The binder covers a patch of a SnoaL-like domain-containing protein from Microbulbifer thermotolerans, where loops rich in proline and aromatic residues meet strands bearing both hydrophobic and charged side chains. All structures here are computed, and every effect on binding is a model's judgement of the interface, not a measurement.

Target: MRITNEGHKAHLRIESLLHQWAEAVRHNETAAIWRNHHPSARIFDALPPFQYPDVQSYRDNWDSWQPPFIEPPLFEFIDLQIHAGDTVACAHCVLHSKGILKGGRELDDRVRAIFGFIHCEGRWLINHQHISLPVRVESVNEGTSDSRTGAL

Starting design, an 81-residue minibinder: SLSERLRRKLADYLKREYGKSEEEARRVVEEAARGFPGSIIVRVGDQVYLGFPGTPFISRLTSEEEIEFYEALLELIEELN

In silico complex, binder last:
């Protein structure tokens, strides 16, 4: 497979953008977190509300409060794959968070993530961000048979 | 008052489960109440999470004791609003 110089550049720029975003998140560097988001980016978190229609609405929640990590947490991409065209791109991964919250609780959790990107005036910008958790479908098979929580 | 009952419940949990002294347990309860004001409990299917709305962070709660503790803590935080 042949990778063009332009495709290689786009891939590298998006990879760098995502790692810069993750670094900003780890340190709660607010300006840097949103630097490469398109203002109209639509954001789906794993938790309510149903959606955030733009960066400002998401930022308003972000700025109001953050988890009380006692030091910058681990926040990294697992299995990051980037697919870049000329004007649009996407990436998907697992986001792994690990850290200690005030009071001693250990957080060590993973969510699924997908990002959409657009190329605007020489810059790649995040225009979609989607975080999800799988929902386990409960099997209700009780009565005379041995029933337990399924193996995970 | 409700807040006094919630503080008592949380402190007793810490003494029972983590061996804290009365003084230490009370201090930790107050520190935790200041540390978690924006968090929520979210039930998704059979899974329970301590969630942090507007962030990419989430933490699964895996024991009834943890769930009860954070439920009481969030109730205390609400009472202190």
């Amino acid at each position: 497979m042949r990778i063009t110089n332009e495709g290689h550049k786009a891939h590298l720029r998006i990879e760098s953008l995502l790692h810069q975003w993750a670094e900003a998140v780890r340190h709660n560097e607010t300006a840097a977190i949103w630097r490469n988001h398109h203002p109209s980016a639509r954001i789906f978190d794993a938790l309510p509300p149903f959606q955030y229609p733009d960066v400002q609405s998401y930022r308003d929640n972000w700025d109001s409060w953050q988890p009380p990590f006692i030091e910058p947490p681990l926040f990294e991409f697992i299995d990051l794959q980037i697919h870049a065209g000329d004007t649009v791109a996407c990436a998907h991964c697992v986001l792994h968070s690990k850290g200690i919250l005030k009071g001693g609780r250990e957080l060590d959790d993973r969510v699924r993530a997908i990002f959409g990107f657009i190329h605007c005036e020489g810059r790649w910008l995040i225009n979609h961000q989607h975080i999800s958790l799988p929902v386990r479908v409960e099997s209700v098979n009780e009565g005379t048979s041995d029933s337990r929580t399924g193996a995970l | 008052s409700l807040s006094e009952r919630l503080r008592r419940k949380l402190a007793d949990y810490l003494k029972r489960e983590y061996g804290k002294s009365e003084e230490e347990a009370r201090r930790v309860v107050e520190e935790a109440a200041r540390g978690f004001p924006g968090s929520i409990i979210v039930r998704v299917g059979d899974q329970v999470y301590l969630g942090f709305p507007g962030t990419p962070f989430i933490s699964r709660l895996t024991s009834e004791e943890e769930i009860e503790f954070y439920e009481a803590l969030l109730e205390l935080i609400e009472e202190l609003n």

Each step edits the binder's best version so far, called the parent, and is compared with it.

What does E31R+D46N do to the starting design?

Prediction: The modelled interface deteriorates. The binder's loop residue Asp46 forms a salt bridge with target Arg136, while Glu31 in helix 2 only grazes target Lys102. The edits remove one negative charge and reverse the other, plausibly a poor match for these basic neighbours, but the variant has no reliable placement to inspect.

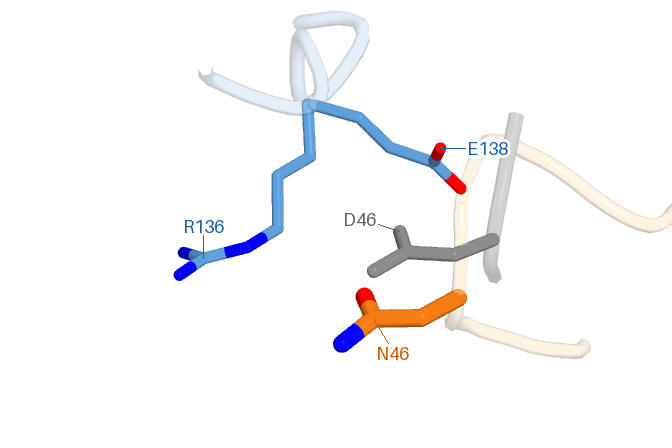
D46N beside target Arg136 and Glu138, with the old side chain gray, the new one orange and target residues blue. Here and below, any dashes link polar atoms that lie close in one sampled model; only those that persist from model to model count as bonds in the text.

How does A32M+T55S+S59A fare?

Prediction: The modelled interface improves greatly, and this becomes the parent. Met32 reaches from helix 2 to target Lys102 and Gly103, where alanine had no steady contact. The loop's Thr55 only brushed the target, whereas Ser55 packs against target Trp62 and Pro67 and makes a backbone hydrogen bond to target Tyr58. In strand 3, Ala59 gives up a hydrogen bond to target Arg105 but stays against Leu107. Longer reach and a snugger loop may both help, though their shares are unknown.

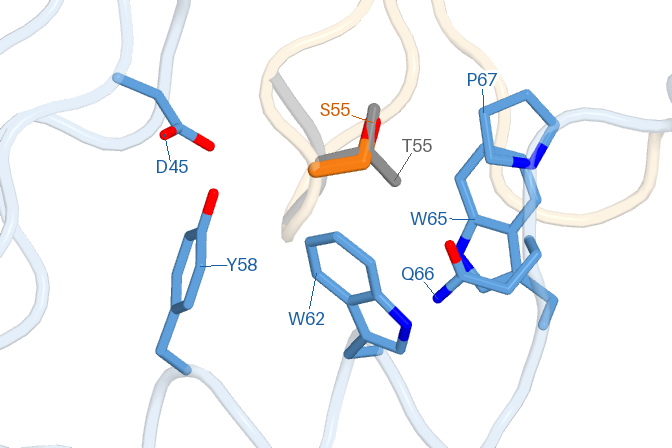
T55S among target Asp45, Tyr58, Trp62, Trp65, Gln66 and Pro67.

What follows from Y18F+M32A+F36Y?

Prediction: A large deterioration of the modelled interface, leaving no trustworthy pose. In the parent, Tyr18 of helix 1 rests on target Gly104 and Arg105, Met32 on Lys102 and Gly103, and Phe36 of helix 2 on Pro68, Leu101 and Lys102. Shortening Met32 may loosen the hold on this stretch, but the edits cannot be separated.

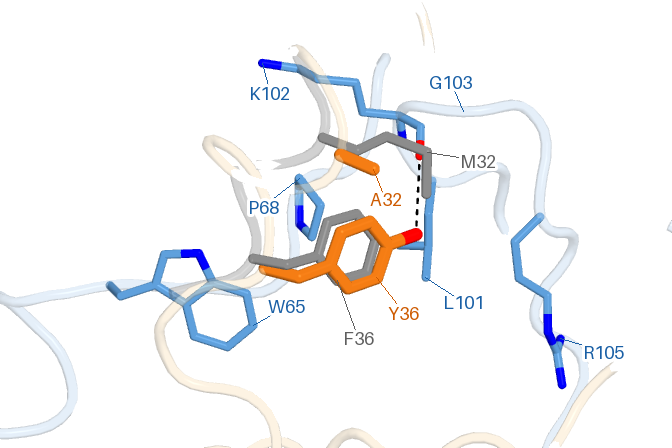
F36Y and M32A near target Trp65, Pro68, Leu101, Lys102 and Gly103.

What about F52Q alone?

Prediction: The modelled interface deteriorates sharply. The binder's loop residue Phe52 lies against target Trp65, Pro67 and Pro68; glutamine keeps only Trp65, and packing elsewhere loosens. Aromatic faces stack well on proline rings, and a flexible polar amide appears to be a poor substitute.

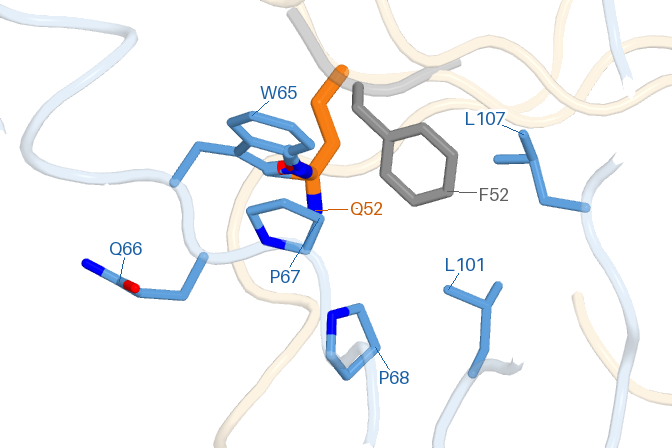
F52Q with target Trp65, Gln66, Pro67, Pro68, Leu101 and Leu107.

Where does V28D+A59M+L61E lead?

Prediction: To a modelled interface that deteriorates badly. Asp28 in helix 2 gains a hydrogen bond to the backbone of target Gly103, Met59 extends beyond target Leu107 to Leu101 and Arg105, and position 61 still only skims Arg105. Meanwhile the binder's Met32 loses Gly103 and its Phe36 loses Leu101. The new contacts may come at the expense of better ones.

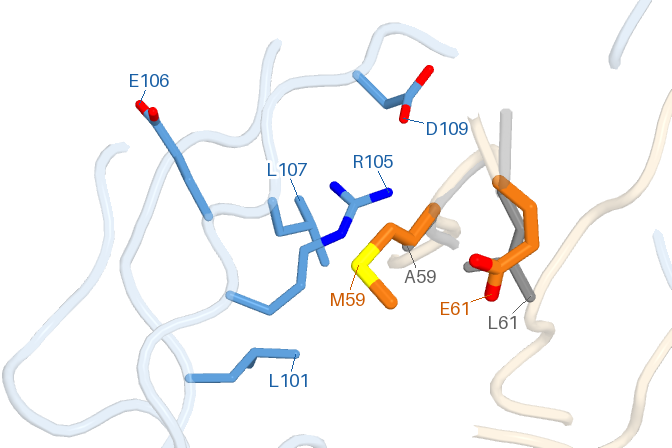
A59M and L61E near target Leu101, Arg105, Glu106, Leu107 and Asp109.

How does the design respond to F52P+F57W?

Prediction: The modelled interface deteriorates severely, and the binder cannot be placed with confidence. Its loop residue Phe57 normally nestles among target Val25, Pro67, Phe69, Pro73, Phe75 and Ser97. Tryptophan may be too large for that pocket, but proline also removes the aromatic ring at binder position 52, which could be enough.

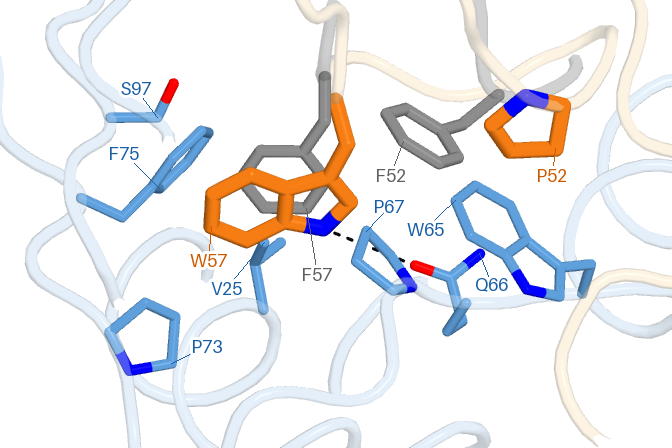
F57W and F52P with target Val25, Trp65, Pro67, Pro73, Phe75 and Ser97.

What is the effect of F36W+G38L?

Prediction: Here the modelled interface deteriorates. Leu38 presses on target Trp65, which the loop glycine hardly reached, but Trp36 retains only target Pro68, losing Leu101 and Lys102. The larger ring seems unable to span both sides of the site, although either edit could be responsible.

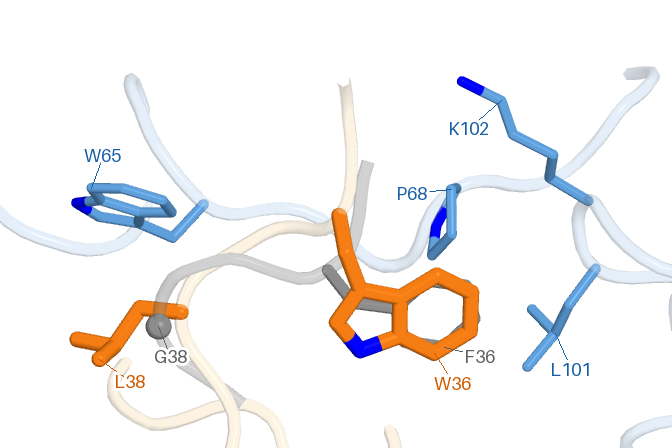
F36W and G38L beside target Trp65, Pro68, Leu101 and Lys102.

What happens with F52V+G54Y+Y70E?

Prediction: The modelled interface deteriorates heavily, with no dependable pose. Besides shrinking the binder's Phe52, this step adds bulk at loop residue Gly54, whose backbone hydrogen-bonds to target Asp45 and Tyr52. It also replaces Tyr70, the helix 3 ring lying on target Arg105. Lost packing and a crowded loop are both plausible causes.

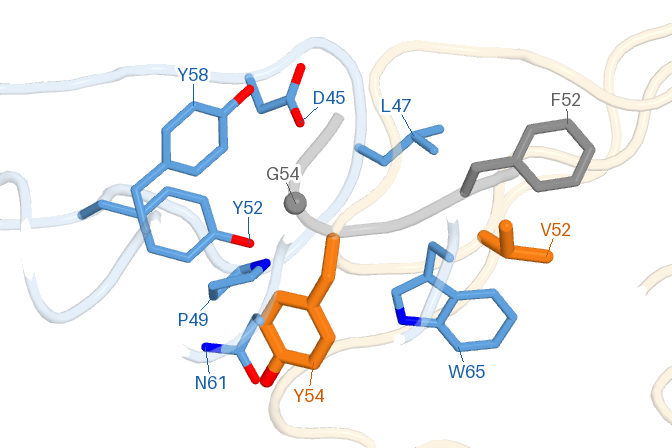
G54Y and F52V near target Asp45, Leu47, Tyr52, Tyr58, Asn61 and Trp65.

How does V28I+I58E compare with the parent?

Prediction: Its modelled interface deteriorates greatly, and its position on the target is uncertain. Binder Val28 is marginal, just brushing target Gly103, whereas Ile58 in strand 3 sits against target Leu47, Asp109 and Leu133. A carboxylate between two leucines and beside another acid is the likelier problem.

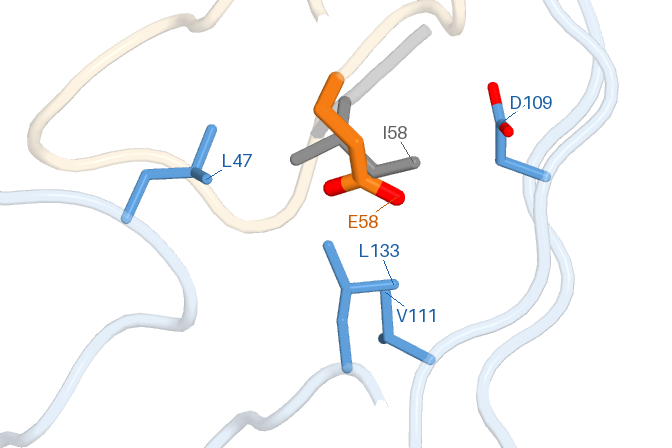
I58E among target Leu47, Asp109, Val111 and Leu133.

What comes of K20R+F36Y?

Prediction: The modelled interface improves, making this the new parent. The loop's Lys20 scarcely reached target Gly103, but Arg20 hydrogen-bonds to its backbone. Tyr36 lets go of target Leu101, keeps Pro68 and Lys102, and adds a hydrogen bond to the Lys102 backbone. Exposed backbone here appears to welcome polar partners. F36Y was also in the Y18F+M32A+F36Y variant, so its companions probably mattered there.

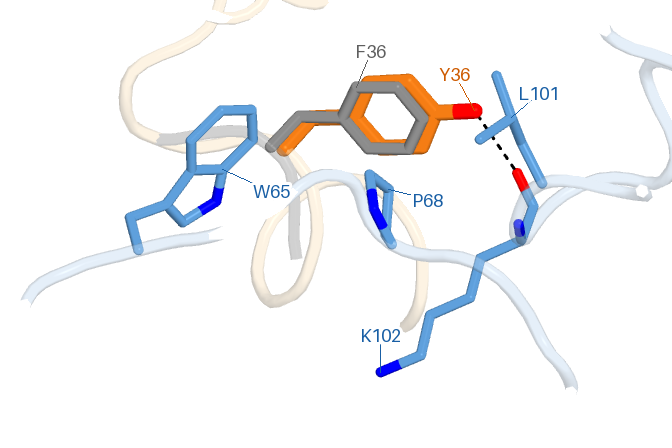
F36Y with target Trp65, Pro68, Leu101 and Lys102.

What does S39A+I40K+Y49A bring?

Prediction: A deterioration of the modelled interface. Ala39 in the loop settles on target Trp65, which serine only grazed, but Lys40 in strand 1 loses isoleucine's faint contact with target Pro48. In strand 2, Ala49 no longer reaches target Leu133 as tyrosine did. The lost hydrophobic cover may outweigh the gains, which include a salt bridge from binder Arg60 to target Asp109.

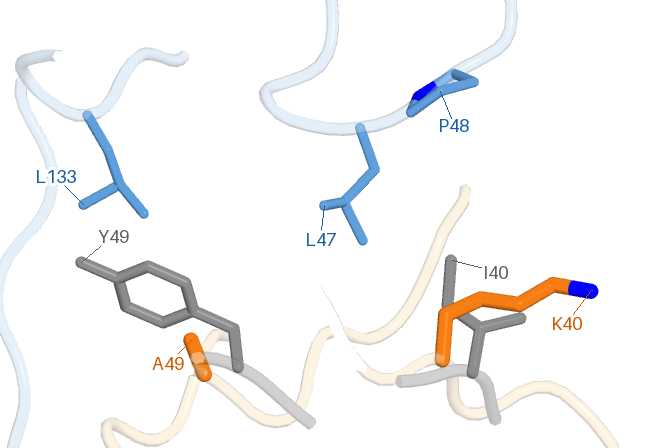
Y49A and I40K near target Leu47, Pro48 and Leu133.

How does E31D+G38L turn out?

Prediction: The modelled interface deteriorates. Asp31, like glutamate, hardly meets target Lys102. Leu38 packs against target Ser64 and Trp65 and forms a backbone hydrogen bond with Ser64, yet the binder's Tyr36 loses its hold on Lys102. Leucine may pull this segment out of position; both variants carrying it fall behind, though neither isolates it.

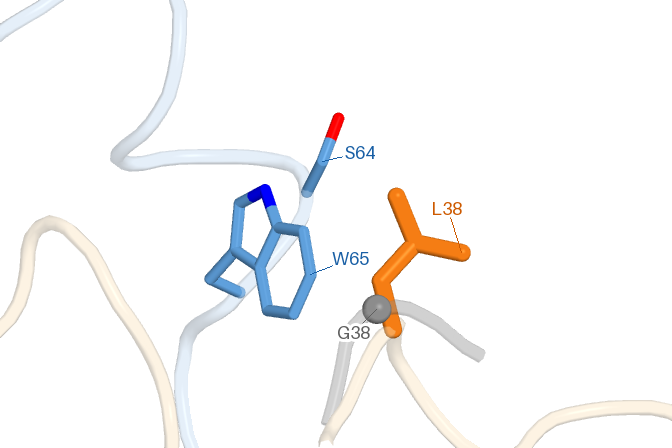
G38L beside target Ser64 and Trp65.

And F52A+E66D?

Prediction: The modelled interface deteriorates by a wide margin. Asp66 in helix 3 preserves glutamate's salt bridge with target Arg105. Ala52, however, keeps only target Trp65, losing Pro67, Pro68 and Leu101, and the hydrogen bonds from binder Arg20 to target Gly103 and binder Ser55 to target Tyr58 disappear. The missing ring is the likelier cause.

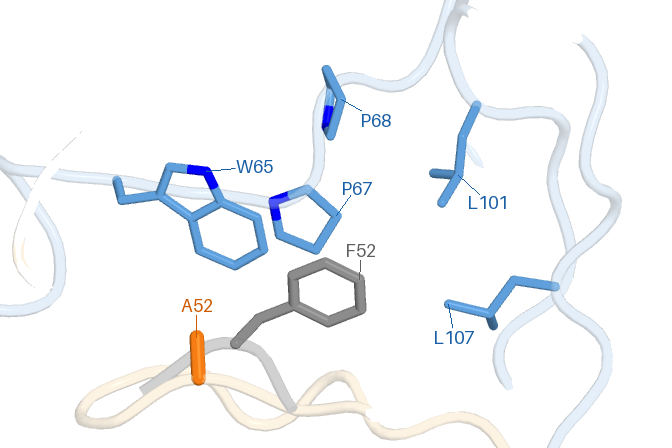
F52A with target Trp65, Pro67, Pro68, Leu101 and Leu107.

What results from Y36F+F52K?

Prediction: The modelled interface deteriorates steeply, and no convincing pose emerges. Phe36 lacks the hydroxyl that presumably bonds to the backbone of target Lys102, but earlier parents docked with it. Suspicion therefore falls mainly on Lys52, which brings a charge to the hydrophobic patch around target Trp65, Pro68 and Leu101.

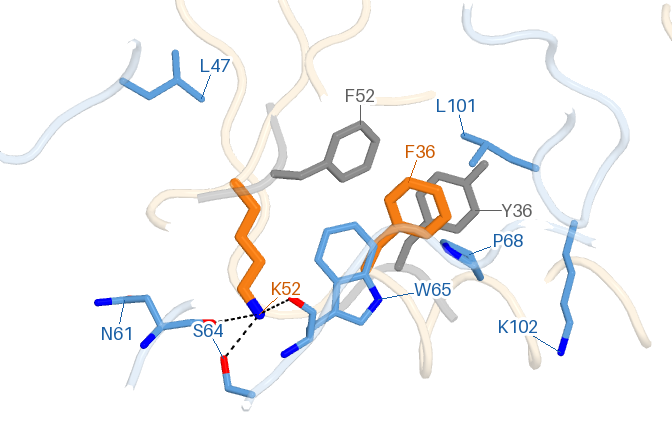
F52K and Y36F near target Trp65, Pro68, Leu101 and Lys102.

What does G35A do by itself?

Prediction: The modelled interface improves, and the edit is carried forward. This helix 2 position still only brushes target Trp65, Pro68 and Lys102, now with Gln66 as well, so contacts explain little. Alanine favors helices more than glycine does and may steady the turn holding the binder's Tyr36.

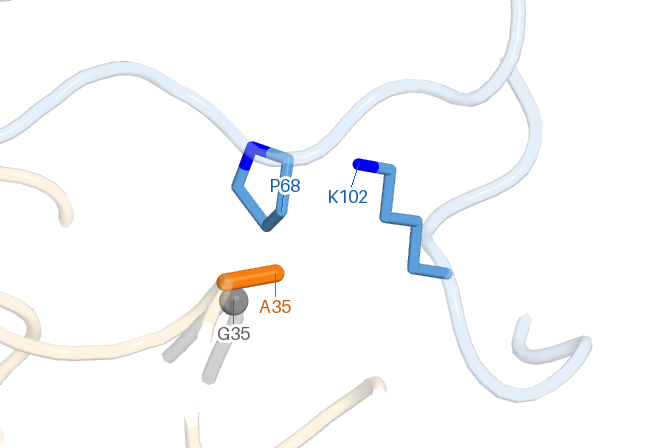
G35A near target Pro68 and Lys102.

How does I40L+L61V+Y70F fare?

Prediction: The modelled interface deteriorates substantially. Leu40 loses a faint contact with target Pro48, while Val61 still skims target Arg105 and Phe70 still packs against it. These local changes explain little. Elsewhere, however, the binder's Phe52 leaves target Trp65 and Pro68, suggesting that even conservative edits can shift how the binder sits.

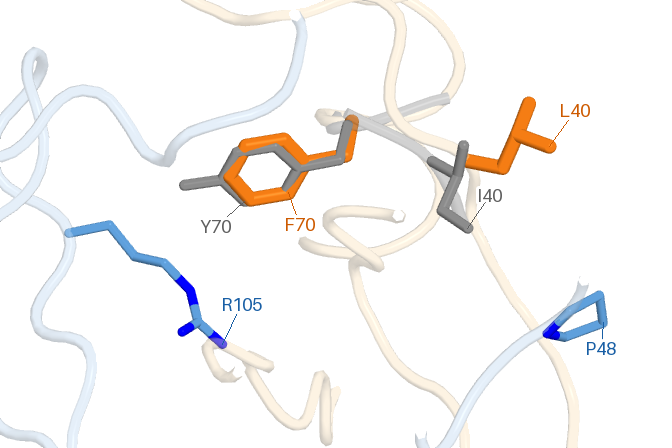
Y70F and I40L with target Pro48 and Arg105.

The best design overall carries K20R+A32M+G35A+F36Y+T55S+S59A. Its modelled interface is confidently placed and greatly improved over the start.

Final design: SLSERLRRKLADYLKREYGRSEEEARRVVEEMARAYPGSIIVRVGDQVYLGFPGSPFIARLTSEEEIEFYEALLELIEELN

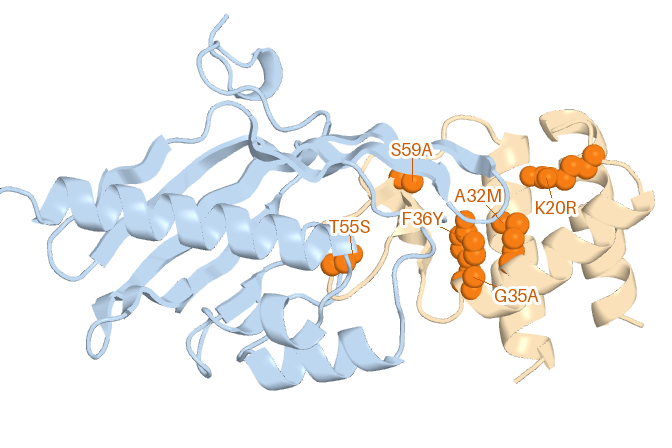
The whole final complex, with the target pale blue, the binder pale orange and the side chains that differ from the start as orange spheres.

The predictions favor a hydrophobic centre on the binder: Phe52 against target Trp65, Pro68 and Leu101, Phe57 in the pocket lined by target Val25, Phe69 and Phe75, and Ile58 and Tyr49 covering target Leu133. Of these, Phe52 has the strongest support, since every replacement accompanies a large deterioration. Small residues at binder positions 54 and 55 appear to let the loop make backbone hydrogen bonds, and alanine suits position 35 better than glycine.

Around that centre, the predictions favor Met32, Tyr36 and Arg20 engaging target Lys102 and Gly103, Tyr70 resting on target Arg105, and acids at binder positions 46 and 66 facing target Arg136 and Arg105. Mostly on the evidence of combined edits, they argue against charge at binder positions 52 and 58, tryptophan at 36 or 57, bulk at 38, 54 or 59, and new contacts that displace the existing packing.